Engineer: The target is tRNA-m1A22 methylase from the Pseudomonas syringae group: MPTGARLADIGSDHGYLPVALMKRGVITAAVAGEVALTPFCAAERTVRENDLDQRIIVRLANGLAAIEPGDGITAVSICGMGGETIRDILDSGKARLNGRERLILQPNGGEQPLRVWLMENGYRIVCEEVLRENRFDYEIIIAEPEGPVT

The starting design is a 73-residue minibinder: MRSRPAALLRILRIAAQEGFLREARRERGPKRAADAAVELYLVGEDEGVDPDDDEEVRAFVRRFRREFFEESR

This is the structural model for those sequences.
């Protein structure tokens, strides 16, 4: 992550990822987006209990609608979802992105449509890994916009 | 294997080999384990862990694992 990274964590659930990265100094600010009320409230509680409610904004929103103008997002994480769901989130909310954000994606299978979407929409897959552990996979895709990066 | 992003994925591979991701899934659930995998990668990148130094990677993974489970309050 570049210095001063600002993360949008989509489908954050209990808000653990943005809080953990903030506490380790990896990011300086975050938006935690969640579409359902129960995980939204859980994320708000986690953020408040860690005294981070001034730097992490929790929003009840569908997908990338959680990102608002002025948030200054430099990276987007979408984790723990099927690859087709991640693709749909990215496709439907592409207008919320400025085209400079790093994508940190963890599909739970079905990643081929996601890979196709990334390449068709001007992203380069910088690295990816599939980790098989017993009956469970962990897939990570790091993608960055193609073209000049300042 | 000189690409730094691809080399950094070795941290996740070693974490999986040591059973951390399976343990995290068992103890904290699938979403928390998915988040932990992403966190481990990004923290390793930020700390400048040398992915080609097996002792450094294993020390990092074990420290991260210890800290992860100490947050079980």
């Amino acid at each position: 992550m570049p210095t001063g990274a600002r993360l949008a964590d989509i489908g954050s659930d209990h808000g653990y990822l943005p809080v953990a990265l903030m506490k380790r100094g990896v990011i300086t600010a975050a938006v935690a987006g969640e579409v359902a009320l129960t995980p939204f409230c859980a994320a708000e509680r986690t953020v408040r209990e860690n005294d981070l409610d001034q730097r992490i904004i929790v929003r009840l929103a569908n997908g990338l609608a959680a990102i608002e103008p002025g948030d200054g997002i430099t990276a987007v994480s979408i984790c723990g979802m099927g690859g087709e769901t991640i693709r749909d989130i990215l496709d439907s909310g592409k207008a919320r992105l400025n085209g400079r954000e790093r994508l940190i994606l963890q599909p739970n299978g079905g990643e081929q449509p996601l890979r196709v979407w990334l390449m068709e929409n001007g992203y380069r897959i910088v690295c990816e890994e599939v980790l098989r552990e017993n009956r469970f996979d962990y897939e990570i895709i790091i993608a960055e916009p193609e073209g000049p990066v300042t | 294997m000189r690409s730094r992003p691809a080399a950094l994925l070795r941290i996740l591979r070693i974490a999986a080999q040591e059973g951390f991701l399976r343990e995290a899934r068992r103890e904290r659930g699938p979403k928390r384990a998915a988040d932990a995998a992403v966190e481990l990668y990004l923290v390793g990148e930020d700390e400048g862990v040398d992915p080609d130094d097996d002792e450094e990677v294993r020390a990092f993974v074990r420290r991260f694992r210890r800290e992860f489970f100490e947050e079980s309050r």

Where do they meet?

Analyst: Binder helix 1 lies along the target strand carrying C127, E129 and L131, and helix 2 meets the target's E133, F136 and Y138. Helix 3 sets V38 and L42 against the target's L17, L21 and I104, while helix 4 approaches its R24. None of these binders has been made or assayed, so every structure and outcome here is computed.

Engineer: The first round is R25->A, in helix 2. Does it make this a weaker binder?

Analyst: No, predicted binding is about unchanged. Alanine still touches the target's F136, as arginine does, so the long charged chain seems dispensable. The binder's R22 also loses its salt bridge to the target's E133, at no apparent cost. The starting design remains the running best.

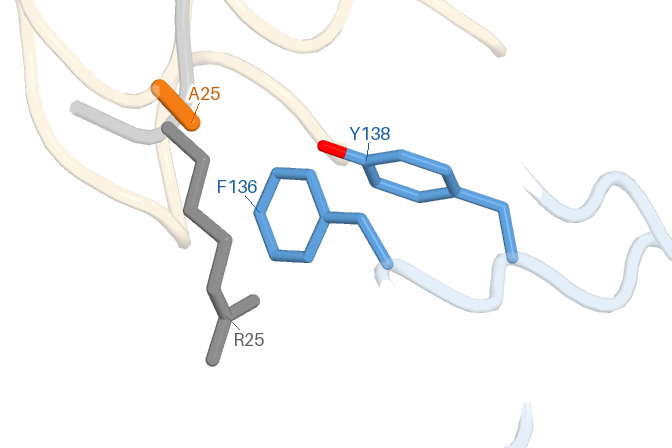
R25->A beside the target's F136 and Y138, with the old side chain gray, the new one orange and target residues blue. These views use one predicted model apiece and draw its polar contacts as dashes; only those that persist from model to model count as bonds in the text.

Engineer: Would A16->F, in helix 1, make the binder better?

Analyst: Probably, yes. Alanine only grazes the target's E133, whereas phenylalanine lies against L131, R132 and E133. The ring likely covers surface that a methyl group cannot reach, including the nonpolar stems of those charged residues. The binder's R22 gives up a backbone hydrogen bond to E133, but the design becomes the running best.

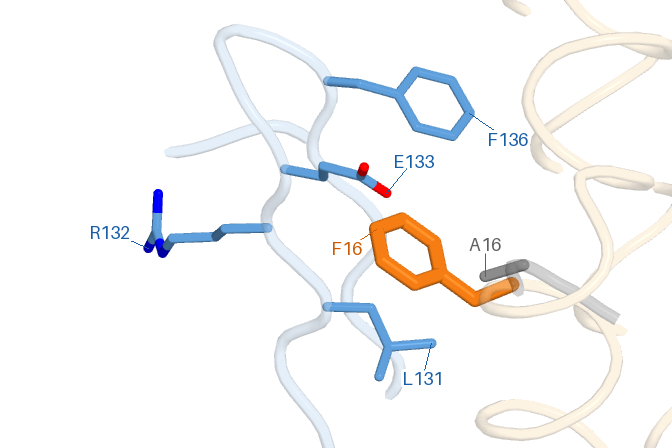
A16->F with the target's L131, R132, E133 and F136.

Engineer: Should I expect Y41->N, in helix 3, to leave binding intact or change it?

Analyst: Expect a change for the worse. Tyrosine rests on the target's I140 and I142, and asparagine hardly reaches I140. A short polar side chain is presumably a poor cover for two isoleucines. Y41 stays.

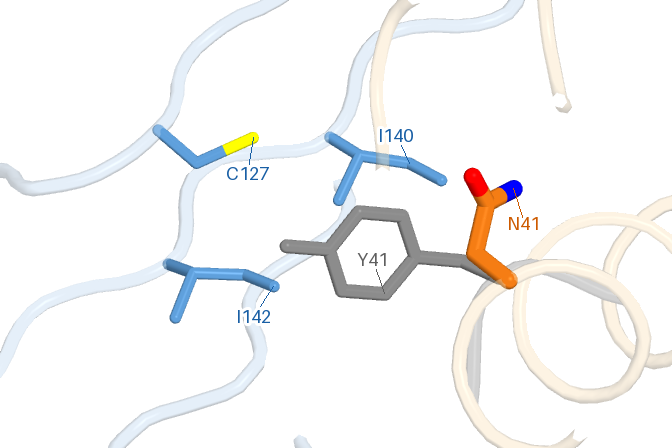
Y41->N near the target's C127, I140 and I142.

Engineer: How do F16->Q in helix 1 and A33->V in helix 3 together change affinity?

Analyst: They probably lower it sharply. Glutamine trades the ring's packing for hydrogen bonds to the target's E133 and R132 backbone. Valine settles on the target's Y138, which alanine only brushes, and the binder's R13 loses its salt bridge to E129. Exposed hydrogen bonds may be poor payment for lost packing, though either substitution could be responsible. Neither is kept.

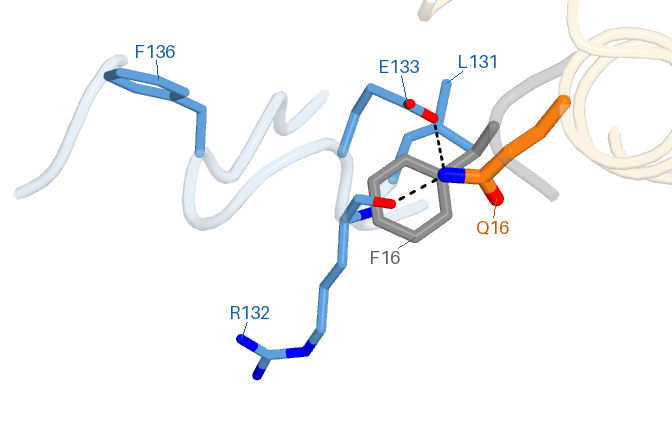
F16->Q with the target's L131, R132, E133 and F136.

Engineer: Does Y41->F, back in helix 3, weaken binding?

Analyst: No, the prediction is about the same. Phenylalanine keeps the contact with the target's I142, though not with I140. Set beside asparagine, this suggests that the ring matters more than the hydroxyl. The running best retains tyrosine.

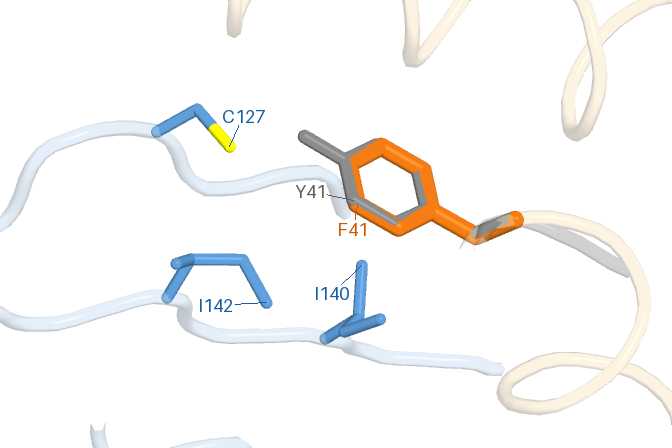
Y41->F near the target's C127, I140 and I142.

Engineer: Would R22->F in helix 2, with A33->L in helix 3, improve the binder?

Analyst: Probably not; it looks far worse. Arginine lies against the target's E133 and pairs with its charge, while phenylalanine only skims E133 and N134. Leucine reaches the target's F136, in place of alanine's faint contact with Y138. A ring may suit that polar spot badly, or extra bulk at 33 may be disruptive. Both are dropped.

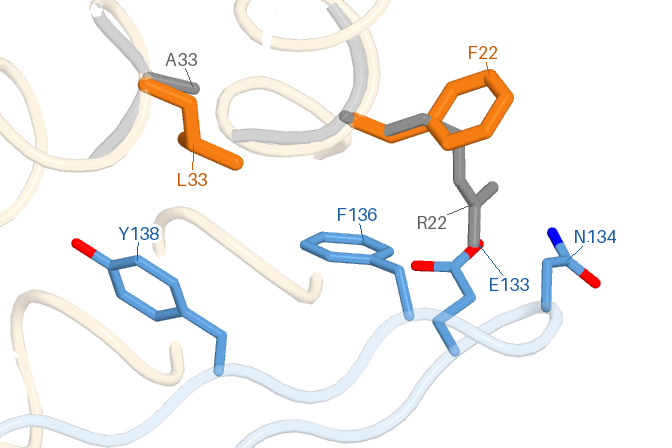
R22->F and A33->L with the target's E133, N134, F136 and Y138.

Engineer: Should I expect F64->S, in helix 4, to preserve binding or change it?

Analyst: Expect it to stay roughly intact. Phenylalanine leans on the target's R24, and serine scarcely reaches it. The binder's E47 gains a salt bridge to R24, which may compensate, or the ring may simply add little. The running best is unchanged.

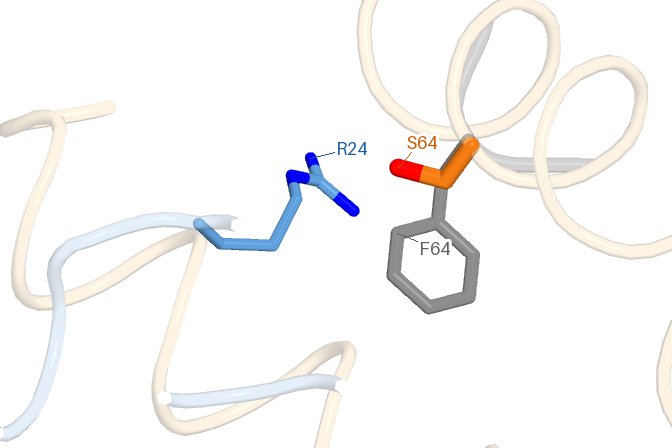
F64->S beside the target's R24.

Engineer: What do K31->E in helix 3 and F64->P in helix 4 do to affinity?

Analyst: They probably lower it greatly. Lysine sits against the target's D13 and phenylalanine against its R24, but the variant cannot be placed reliably, so its contacts are unknown. Glutamate could repel D13, and proline could break the helix. Those are guesses from general chemistry, and neither substitution goes forward.

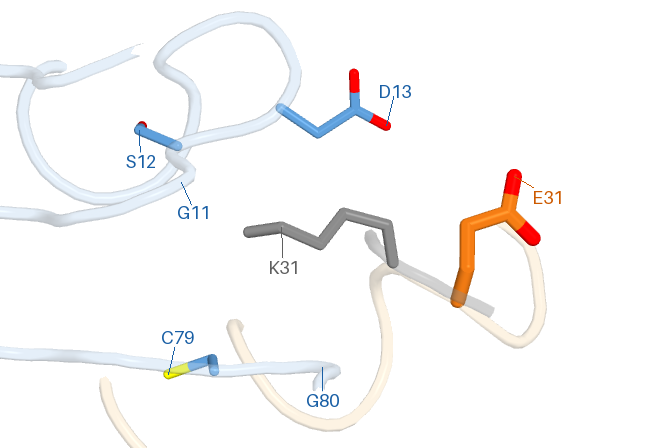
K31->E with the target's G11, S12, D13, C79 and G80.

Engineer: Does E67->G, in helix 4, make this a weaker binder?

Analyst: Yes, weaker in the prediction. Glutamate forms a salt bridge with the target's R24, and glycine makes no lasting contact. The cost may come from the missing charge pair, from glycine loosening the helix, or both. E67 stays.

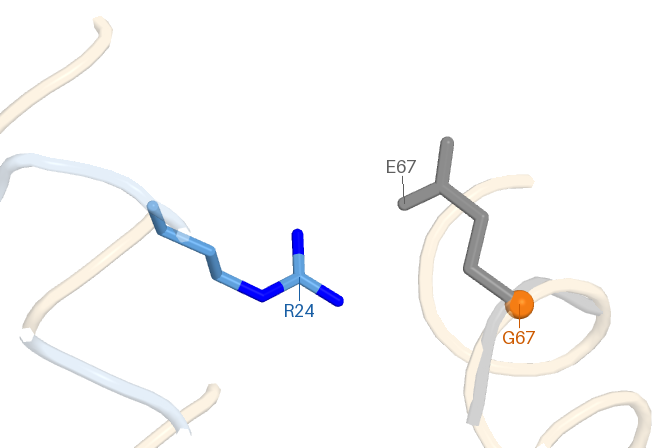
E67->G beside the target's R24.

Engineer: Would R25->E in helix 2, plus A37->K in helix 3, make the binder better?

Analyst: Probably not; it looks unchanged. Position 25 lets go of the target's F136, while lysine reaches its Q106 and Y138, where alanine has no stable contact. The binder's R22 and E39 also lose their salt bridges. Gains and losses may cancel, and the pair is not adopted.

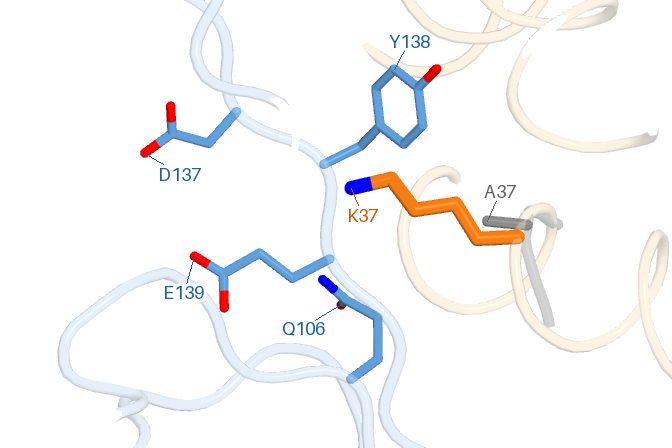
A37->K with the target's Q106, D137, Y138 and E139.

Engineer: Should I expect K31->R and V38->Y, both in helix 3, to leave binding intact?

Analyst: No, expect a large change for the worse. Arginine keeps lysine's contact with the target's D13 and adds hydrogen bonds to the backbone of G11 and S12. Tyrosine retains valine's target partners, L17, C79, I104 and Q106, adding S77 and backbone hydrogen bonds to I78, I104 and Q106.

The added contacts don't explain the decline. Tyrosine may be too large for a pocket that fits valine, and the binder's E39 does lose its salt bridge to R24, but neither substitution is isolated. Both are discarded.

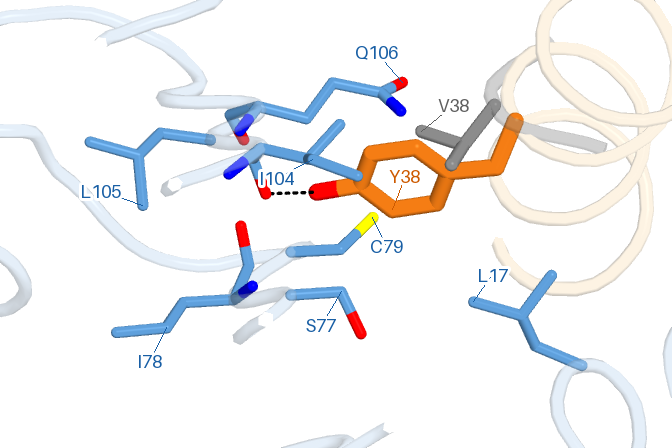
V38->Y among the target's L17, S77, C79, I104 and Q106.

Engineer: How does P5->L, in helix 1, change affinity?

Analyst: It probably lowers it. Proline rests on the target's V126, while leucine meets C127 instead. The binder's L9, V38 and Y41 each lose a contact, so proline may help seat the helix in a way that benefits the wider interface. P5 stays.

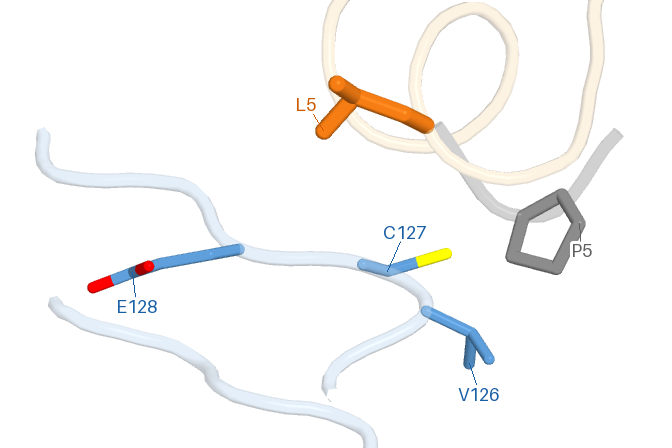
P5->L near the target's V126, C127 and E128, with the old binder laid onto the new pose.

Engineer: Does E27->R, in helix 2, weaken binding?

Analyst: No, it is predicted to strengthen it. Neither side chain holds a contact with the target, so the cause is unclear. Elsewhere, the binder's R13 gains the target's L131, and A34 forms a backbone hydrogen bond to Q106, but both also appear with Y41->F without benefit. An effect on the binder's fold or overall charge is possible. This becomes the running best.

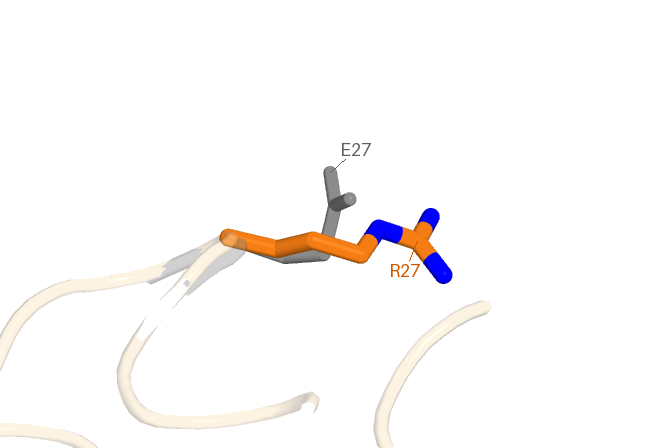
E27->R, with no target residue close enough to be drawn.

Engineer: Would R22->E, in helix 2, make the binder better?

Analyst: Probably not; it looks worse. Arginine pairs with the target's E133 and touches F136, whereas glutamate puts a negative charge next to E133. Since the salt bridge disappears harmlessly with R25->A, repulsion may matter more here than the lost pairing. R22 stays.

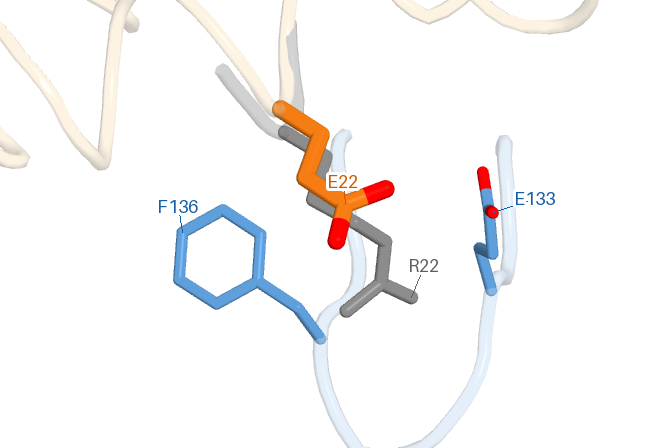
R22->E with the target's E133 and F136.

Engineer: Should I expect A37->M in helix 3, with E71->R in the tail, to change binding?

Analyst: Yes, expect a change for the better. Alanine now touches only the target's Y138, and methionine extends across Y138, E139 and I140. Position 71 goes from no stable contact to a positive charge near the target's R24, which is hardly attractive. Methionine's flexible, nonpolar reach is the easier explanation, but the gain belongs to the pair. Both enter the running best.

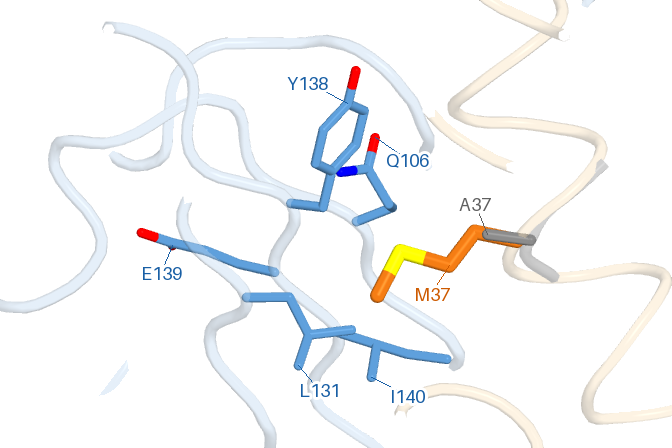
A37->M with the target's Q106, L131, Y138, E139 and I140.

Engineer: How do L9->M in helix 1 and L42->E in helix 3 affect affinity?

Analyst: They probably lower it steeply. L9 lies along the target's C127, E128 and E129, and L42 nestles among its M1, L21 and I104. Neither replacement keeps a steady contact, and the binder shifts position. A charge in that greasy patch is a plausible cause, though methionine's share is unknown. Both leucines stay.

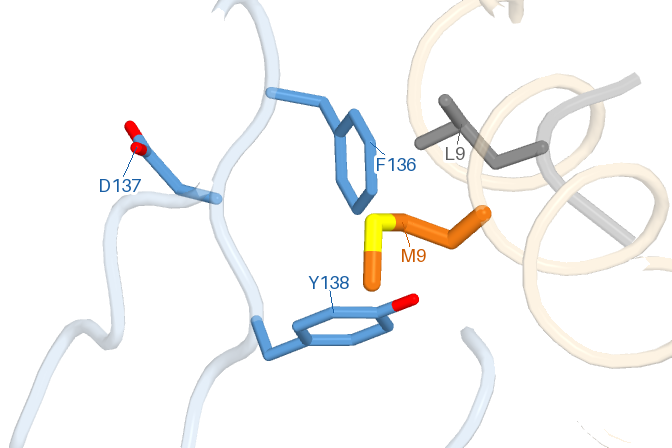
L9->M with the target's F136, D137 and Y138, the old binder laid onto the new pose.

Engineer: Does R63->D, in helix 4, make this a weaker binder?

Analyst: No, modelled binding is about level. Arginine sits close to the like-charged R24 of the target. Aspartate makes no persistent contact, and the binder's E47 gains a salt bridge to R24. The repulsion seems to cost little, perhaps because water screens it. The running best keeps R63.

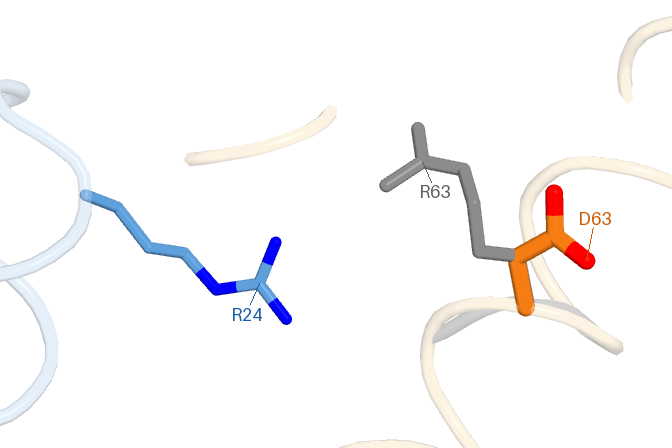
R63->D beside the target's R24.

Engineer: Would F16->Y in helix 1, with Y41->E in helix 3, improve the binder?

Analyst: Probably not; it looks worse. At 16, tyrosine keeps the target's L131, E133 and Y138 and adds a hydrogen bond to E133, but loses R132. At 41, glutamate holds the target's I140 and loses I142. That echoes asparagine's poor showing there, although the new hydroxyl at 16 could contribute too. Neither is kept.

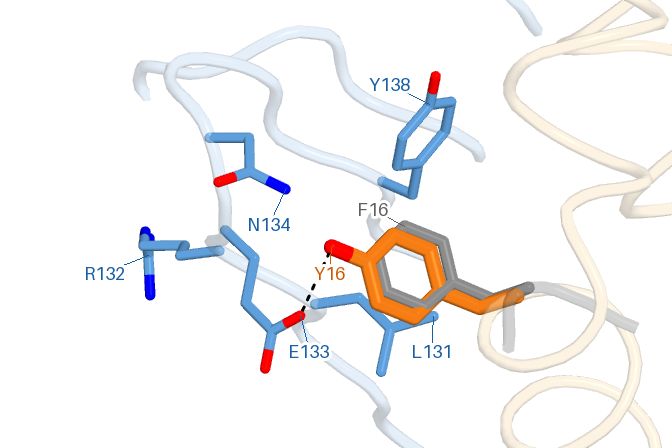
F16->Y with the target's L131, R132, E133, N134 and Y138.

Engineer: Which design comes out best overall?

Analyst: The one carrying A16->F, E27->R, A37->M and E71->R. It is predicted to bind far better than the start, with a confidently modelled interface. Its sequence is: MRSRPAALLRILRIAFQEGFLREARRRRGPKRAADAMVELYLVGEDEGVDPDDDEEVRAFVRRFRREFFERSR

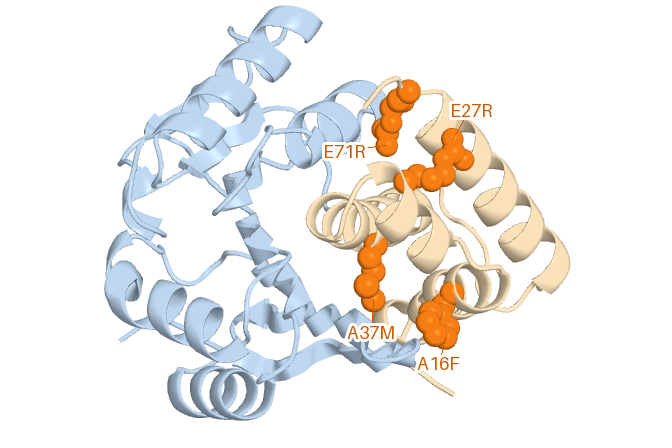
The whole final complex, with the target pale blue, the binder pale orange and side chains that differ from the start as orange spheres.

Engineer: So what does this target want from a binder?

Analyst: The predictions favor broad nonpolar packing from helices 1 and 3. That means phenylalanine at binder position 16, over the target's L131 to E133, and an aromatic ring at 41, against I142. They favor keeping P5. On evidence from paired substitutions only, they also favor L9, compact V38 and nonpolar L42, and methionine at 37 reaching Y138 to I140.

Around that core, they favor arginine at 22 facing the target's E133 and glutamate at 67 facing its R24. Arginine is preferred at 27 too, for reasons the contacts leave open, while 25, 63 and 64 tolerate some change.

They argue against a short polar residue at 41, a negative charge at 22 and glycine at 67. Less certainly, they warn against bulk at 33 or 38, glutamine at 16, glutamate at 31 or 42, and proline inside helix 4. On this surface, well-fitted packing looks more dependable than extra hydrogen bonds.